The target was the extracellular endo-alpha-(1->5)-L-arabinanase C-terminal domain-containing protein from Geothrix.

Target sequence: MLKTYRPFVMIACVLASAPCLLADDAATATGLVGTWEGKWEFADLSGKLVVKIASASGDTLKGESTWYGTAVGDFQDTFTKAKVKGREVKFPEPTMDFEVTLSEDGSTMVGTWTSPVATGKVTLARKK

Starting minibinder sequence: SKEERRLRAEAIFAASTLIWQWKAAGFYSKKKIKKKAKEAYKKYPKAFEKNPELLKMIKEILNG

Co-folded model of the target and the binder:
């Protein structure tokens, strides 16, 4: 059963390149573990943003974000279902969703955060 | 003016953040969010009063 299931899945995905993409997503997610620092932006406002990716499981990430200097002060959010697909990383959080694209050299992530009435920018760089 | 644009951007950010926190049941204290909404309204009263959509959002929290 286990051997038949594994060869079947691998064979089917190879023709569509899906297995390489799935393995790539998991490897990408593992490589994202660590601390990322940068900024959030909205209009002329900006502040520090720290994203600590604590763990990866497959293509899924867990961790926390800390948003500094906002109009409501500093706040921290938690993500448990952040997802990697290719070089895109999506962070669904209780306060804000943000999506970023990982650079080809893996050193930066740039994208946007969204809310019901606003959209701004997120820029992150790997710390350490 | 430059300061007026900054205050409007801050009010928009505050309303966006607080309304989502307000609706995220179980993640944030509604009492704390209402306190933050009162503080935001005090800081940016003209920005909220001049923007009906923002005023509606902040009032939903203040009156809820």
């Amino acid at each position: 059963m286990l051997k038949t299931y594994r060869p079947f899945v691998m064979i089917a995905c190879v023709l569509a390149s899906a297995p390489c993409l799935l393995a790539d997503d998991a490897a990408t997610a593992t490589g994202l573990v660590g601390t990322w620092e940068g900024k959030w932006e909205f209009a002329d406002l900006s502040g520090k943003l720290v994203v600590k990716i604590a763990s990866a499981s497959g293509d899924t990430l867990k961790g926390e974000s800390t948003w500094y200097g906002t109009a409501v002060g500093d706040f921290q959010d938690t993500f448990t279902k952040a997802k990697v697909k290719g070089r895109e990383v999506k962070f669904p959080e209780p306060t804000m969703d943000f999506e970023v694209t990982l650079s080809e050299d893996g050193s930066t992530m740039v994208g946007t955060w969204t809310s019901p009435v606003a959209t701004g920018k997120v820029t992150l760089a790997r710390k350490k | 003016s430059k300061e007026e644009r900054r205050l409007r951007a801050e009010a928009i950010f505050a309303a966006s953040t607080l309304i989502w926190q307000w609706k995220a049941a179980g993640f944030y204290s509604k009492k704390k969010i209402k306190k933050k909404a009162k503080e935001a309204y005090k800081k940016y009263p003209k920005a909220f009063e001049k923007n009906p959509e923002l005023l509606k959002m902040i009032k939903e929290i203040l009156n809820g």

All structures and binding outcomes described here were computed rather than measured.

The first variant of the binder was I12→L/A14→V/S16→T/Y28→F. In helix 1, I12 had rested on target F42, A14 had grazed target A71 and V72, and S16 had hydrogen-bonded to target S115; loop residue Y28 had hydrogen-bonded to target D77 and T95. The variant showed greatly reduced predicted binding, and the starting design remained the incumbent. No reliable pose emerged, and no single mutation could be blamed.

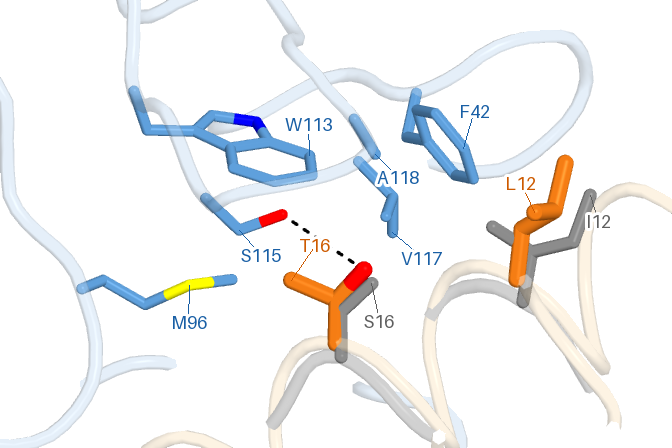
S16→T and I12→L, with old side chains gray, new ones orange, and target residues including F42, W113 and S115 blue. Here and below, any dashes link polar atoms that lie close in one sampled model; the discussion ignores those that don't recur across predictions.

A9→G removed a helix 1 methyl group that had nestled against target F42 and L45. The variant behaved as a severely compromised binder in the prediction. Its placement was uncertain, but glycine probably cost both hydrophobic contact and helix stability.

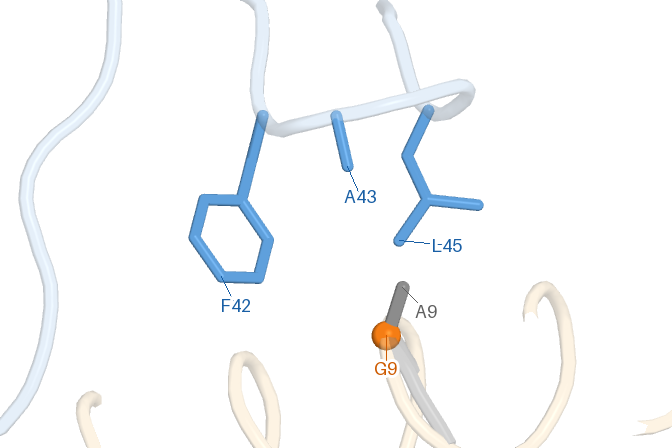
A9→G beside target F42, A43 and L45.

Q21→I replaced a helix 1 glutamine that had lain against target T95 and hydrogen-bonded to it. Predicted affinity declined steeply from the incumbent's. The new contacts could not be assigned, though an isoleucine side chain cannot make that hydrogen bond, a plausible reason for the loss.

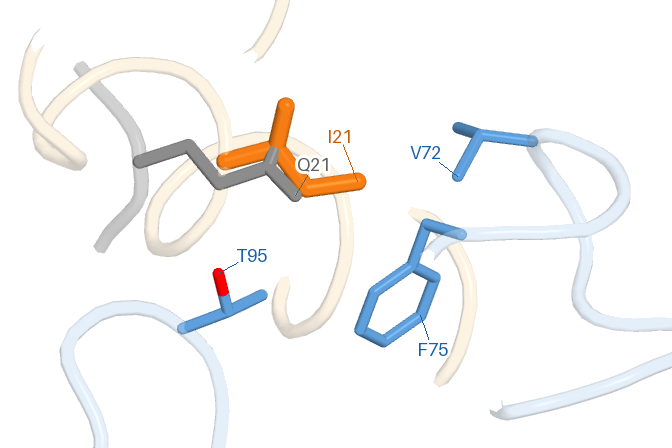
Q21→I with target V72, F75 and T95.

S16→F exchanged the hydroxyl bonded to target S115 for an aromatic ring. Set against the incumbent, the variant was inferior in modelled binding. It had no dependable pose; the ring may have been too bulky for this part of the interface.

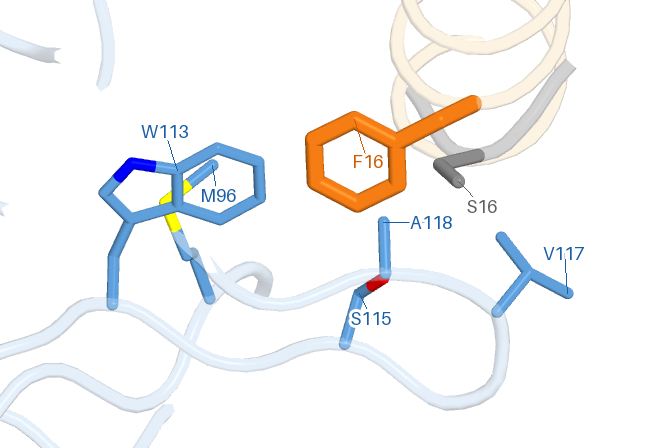
S16→F among target M96, W113, S115 and V117.

A9→L/E10→D/F13→L/L18→S altered helix 1, where A9 had touched target F42 and L45, E10 target L45 and A71, and L18 target V72. F13 had sat among target W40, F42, T70, M96 and W113. The variant showed much weaker predicted binding. Its geometry was unresolved, and losing the ring from that largely hydrophobic pocket was only one possible cause.

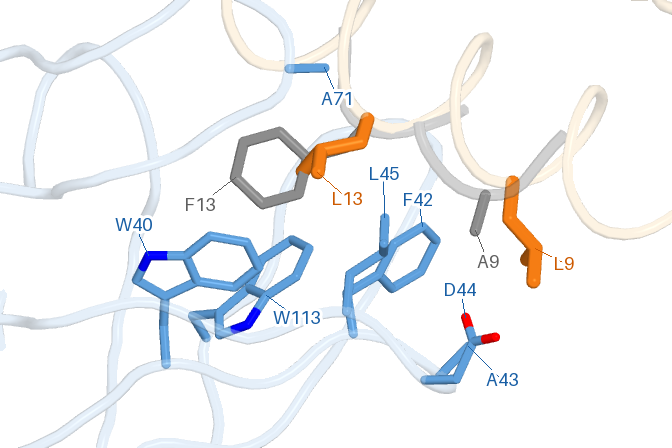
F13→L and A9→L facing target W40, F42, L45 and W113.

E10→K/F13→Y/F27→H/Y28→F reversed the charge beside target L45 and A71, added a hydroxyl to the pocket ring, and changed the loop residues that had met target P94, D77 and T95. The variant was modelled as a badly compromised binder. Burying a hydroxyl could have been costly, but there was no trustworthy structure and the mutations' effects could not be separated.

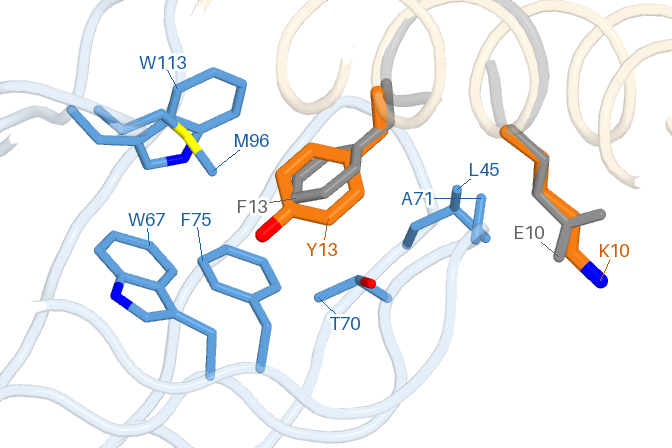
F13→Y and E10→K near target L45, T70, A71, M96 and W113.

Y28→F alone removed the hydroxyl that had bonded to target D77 and T95. Predicted affinity hardly departed from that of the incumbent, which was kept. F28 made no persistent target contact, suggesting that those hydrogen bonds contributed little, perhaps because water could replace them.

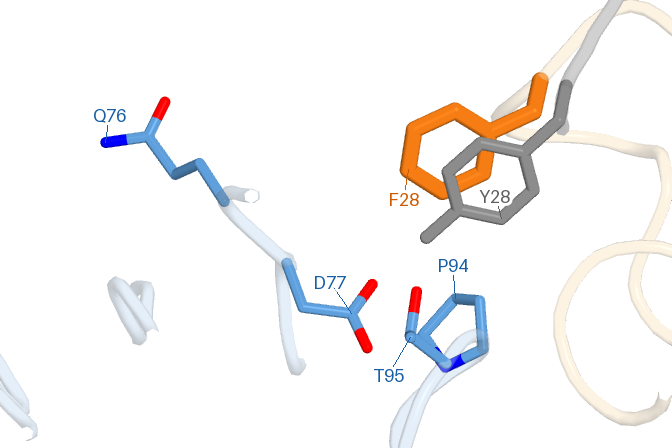
Y28→F beside target Q76, D77, P94 and T95.

A24→I enlarged a binder loop residue that had only brushed target P94. Compared with the incumbent, its computed binding was inferior. I24 packed against that proline, but binder T17 lost contact with target V72, and binder Y28 lost its bond to target D77. The added bulk may have shifted the neighbouring interface.

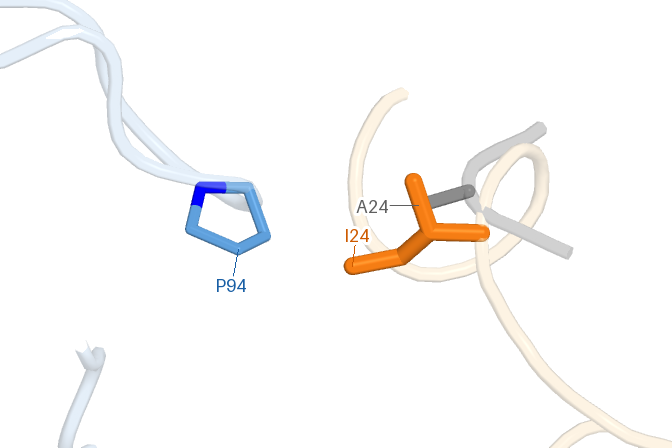
A24→I next to target P94.

E10→L put a hydrophobic side chain where glutamate had lain along target L45 and A71. The variant showed reduced predicted binding. Nonpolar neighbours might have been expected to suit leucine, and with no reliable pose the contacts did not explain the loss.

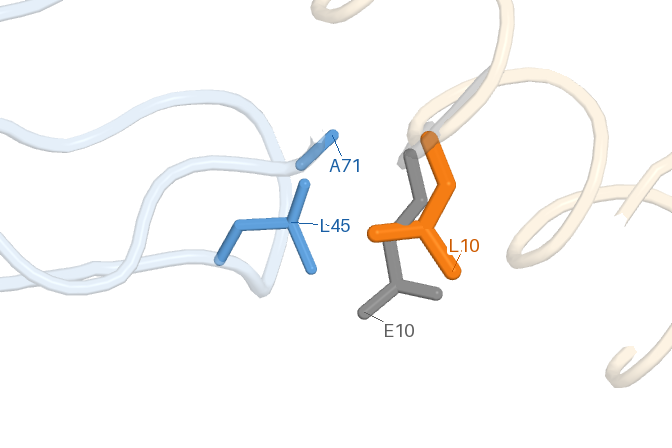
E10→L with target L45 and A71.

R6→Y/E10→N/Q21→I/K36→V changed R6 and E10, which had both touched target L45, along with Q21, bonded to target T95, and helix 2 residue K36, bonded to the backbone of target V72. The variant behaved as a far poorer binder in the prediction and could not be placed with confidence. Q21→I had been damaging alone and might have been enough here.

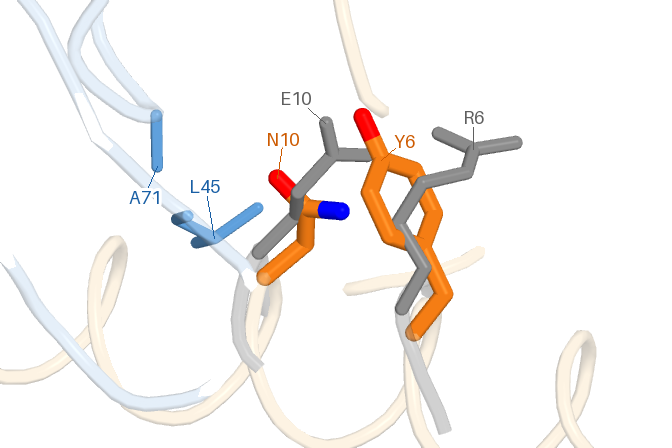
E10→N and R6→Y beside target L45 and A71.

In R5→K/E10→I/F13→T/Y28→S, the original R5 had skimmed target D44, E10 had met target L45 and A71, F13 had filled the aromatic pocket, and Y28 had bonded to target D77 and T95. Predicted affinity fell far below the incumbent's. The pose was uncertain; threonine probably underfilled the pocket, though its effect was not isolated.

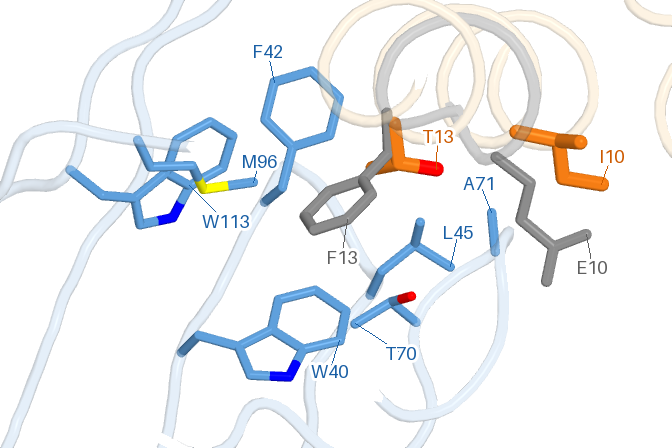
F13→T and E10→I, laid onto the incumbent's pose, with target W40, F42, L45 and W113.

I19→F changed a helix 1 residue that had no lasting contact with the target. Modelled binding was about the same as the incumbent's, and the mutation was not kept. Phenylalanine found no steady partner either, which likely explained the tolerance.

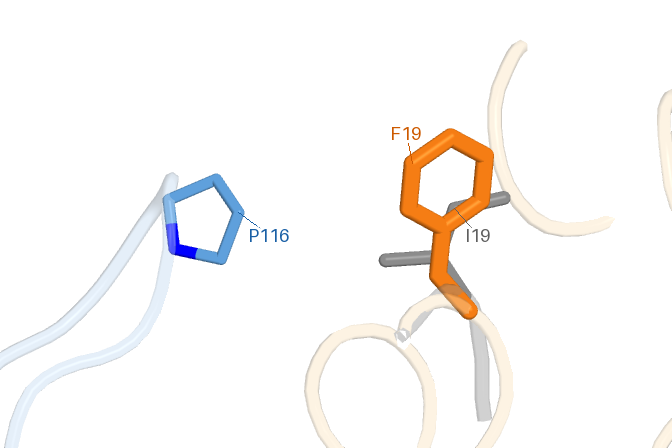
I19→F near target P116.

E10→I, now on its own, replaced the glutamate beside target L45 and A71. The variant showed sharply reduced predicted binding and gave no credible pose. Together with the leucine result, this suggested that glutamate's polarity or flexibility mattered. Isoleucine's beta branching, less suited to a helix, may have added to the cost.

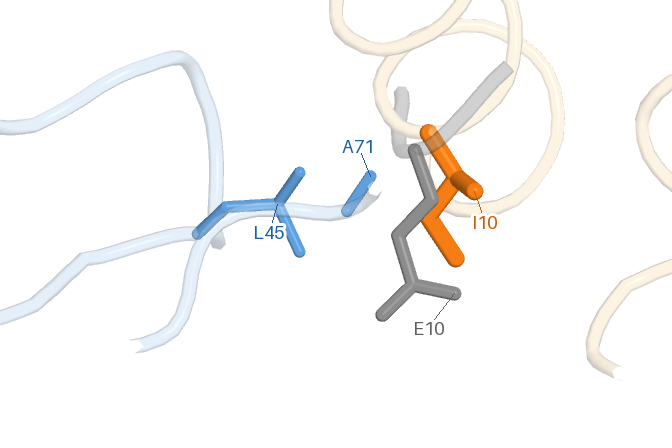
E10→I with target L45 and A71.

W20→Q substituted a slimmer, polar side chain for the helix 1 tryptophan that had covered target T95, S115 and P116. The variant behaved as a greatly improved binder in the prediction and became the incumbent. Q20 still lay against target T95 and P116 but no longer against S115. No new contact explained the gain; the indole may have hindered the helix from seating.

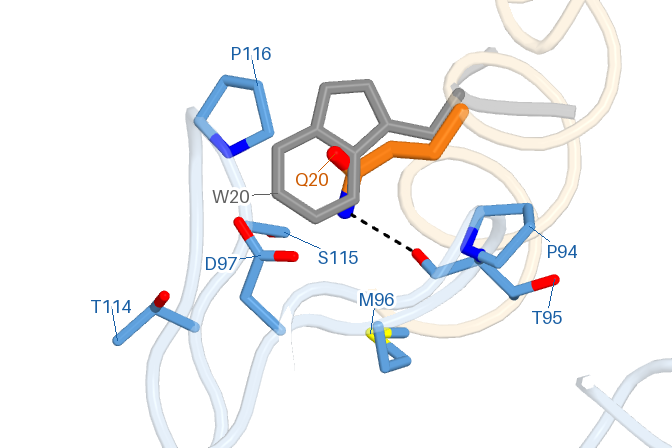
W20→Q among target T95, M96, D97, S115 and P116.

S16→G, made with Q20 in place, removed the side chain bonded to target S115. Predicted affinity improved over the incumbent's, and the mutation was carried forward. G16 only grazed target S115, P116 and V117, but binder I12 and L54 now reached target V117, and binder F13 reached target A71. A closer approach seemed to outweigh the hydrogen bond, consistent with the earlier loss on introducing phenylalanine.

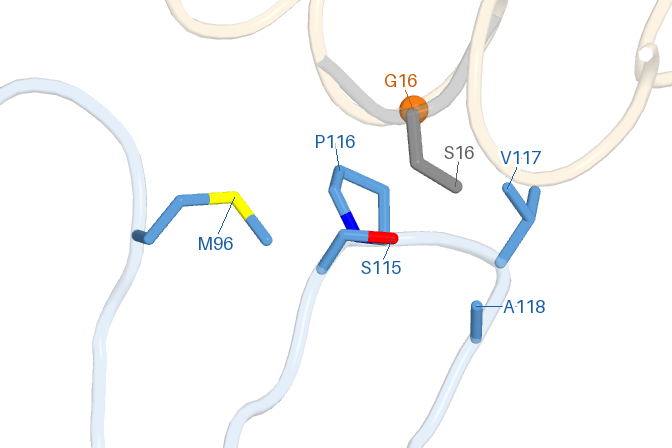
S16→G facing target S115, P116 and V117.

A9→E/F13→M/A14→L/Q21→T changed the alanine on target F42 and L45, the pocket phenylalanine, the alanine near target A71 and V72, and the glutamine on target T95. Set against the incumbent, its modelled binding was far inferior. E9 touched target A43 and L45, close to the like charge of target D44, while M13 lacked the ring's contacts with target F75 and M96. L14 lay on target A71 and V72, and T21 stayed on target T95. Binder Q20 gained hydrogen bonds to target D97 and the E93 backbone, but binder E10, I12 and T17 lost packing. Repulsion and an underfilled pocket were plausible causes, neither tested alone.

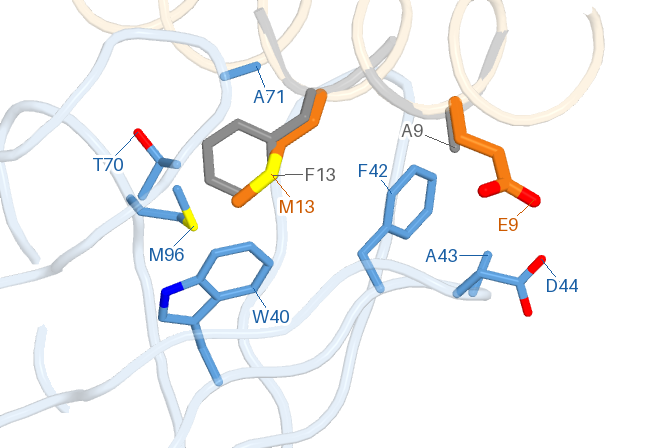
F13→M and A9→E with target W40, F42, D44 and M96.

A14→F/I33→V/Y41→L/F48→Y enlarged the alanine that had brushed target A71 and V72, and changed residues in helices 2 and 3 that had no steady target contact. The variant showed improved predicted binding and became the incumbent. F14 packed against target A71 and V72, while V33, L41 and Y48 stayed out of contact. Binder Q20 gained packing on target M96 and hydrogen bonds to target D97 and the E93 backbone; binder I12, T17 and L18 lost target V117, F75 and V72, respectively. Covering a nonpolar patch with F14 was a possible explanation, but the other mutations could have helped by adjusting the fold.

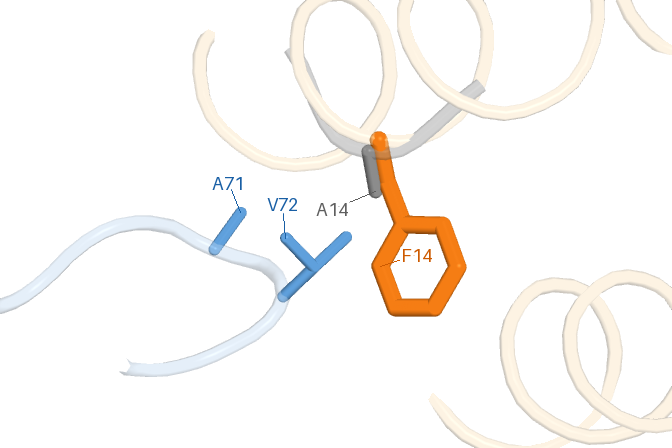
A14→F beside target A71 and V72.

The best design overall carried A14→F/S16→G/W20→Q/I33→V/Y41→L/F48→Y. It was predicted to bind far better than the start, with a confidently modelled interface.

Final sequence: SKEERRLRAEAIFFAGTLIQQWKAAGFYSKKKVKKKAKEALKKYPKAYEKNPELLKMIKEILNG

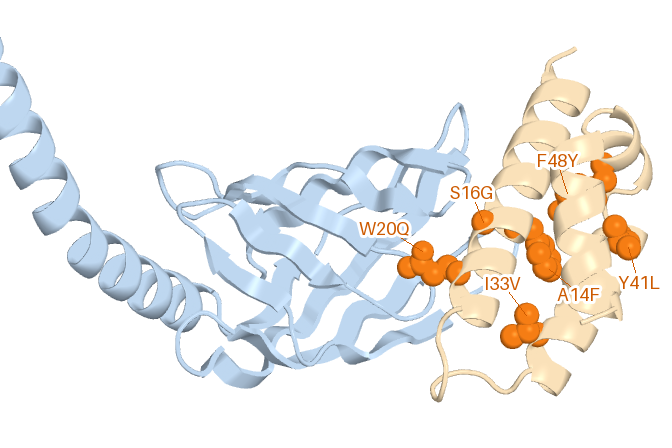
The whole final complex, with the target pale blue, the binder pale orange and the mutated side chains as orange spheres.

The predictions favored an interface carried by binder helix 1, with F13 in the pocket lined by target W40, F42, M96 and W113, although F13 was only ever replaced alongside other mutations. They favored alanine at binder position 9 against target F42 and L45, glutamate at 10 along target L45 and A71, and glutamine at 21 bonded to target T95. The clearest gains came from less bulk: glutamine at 20, able to reach target D97 and the E93 backbone, and glycine at 16 opposite target S115. Phenylalanine at 14 over target A71 and V72 was favored as part of a combination, while binder positions 19 and 28 tolerated phenylalanine with little effect.

The predictions disfavored large rings at binder positions 16 and 20, glycine at 9, branched hydrophobic residues at 10, and isoleucine at 21 or 24. Less certainly, they argued against giving up the phenylalanine at 13 or placing an acidic side chain beside target D44.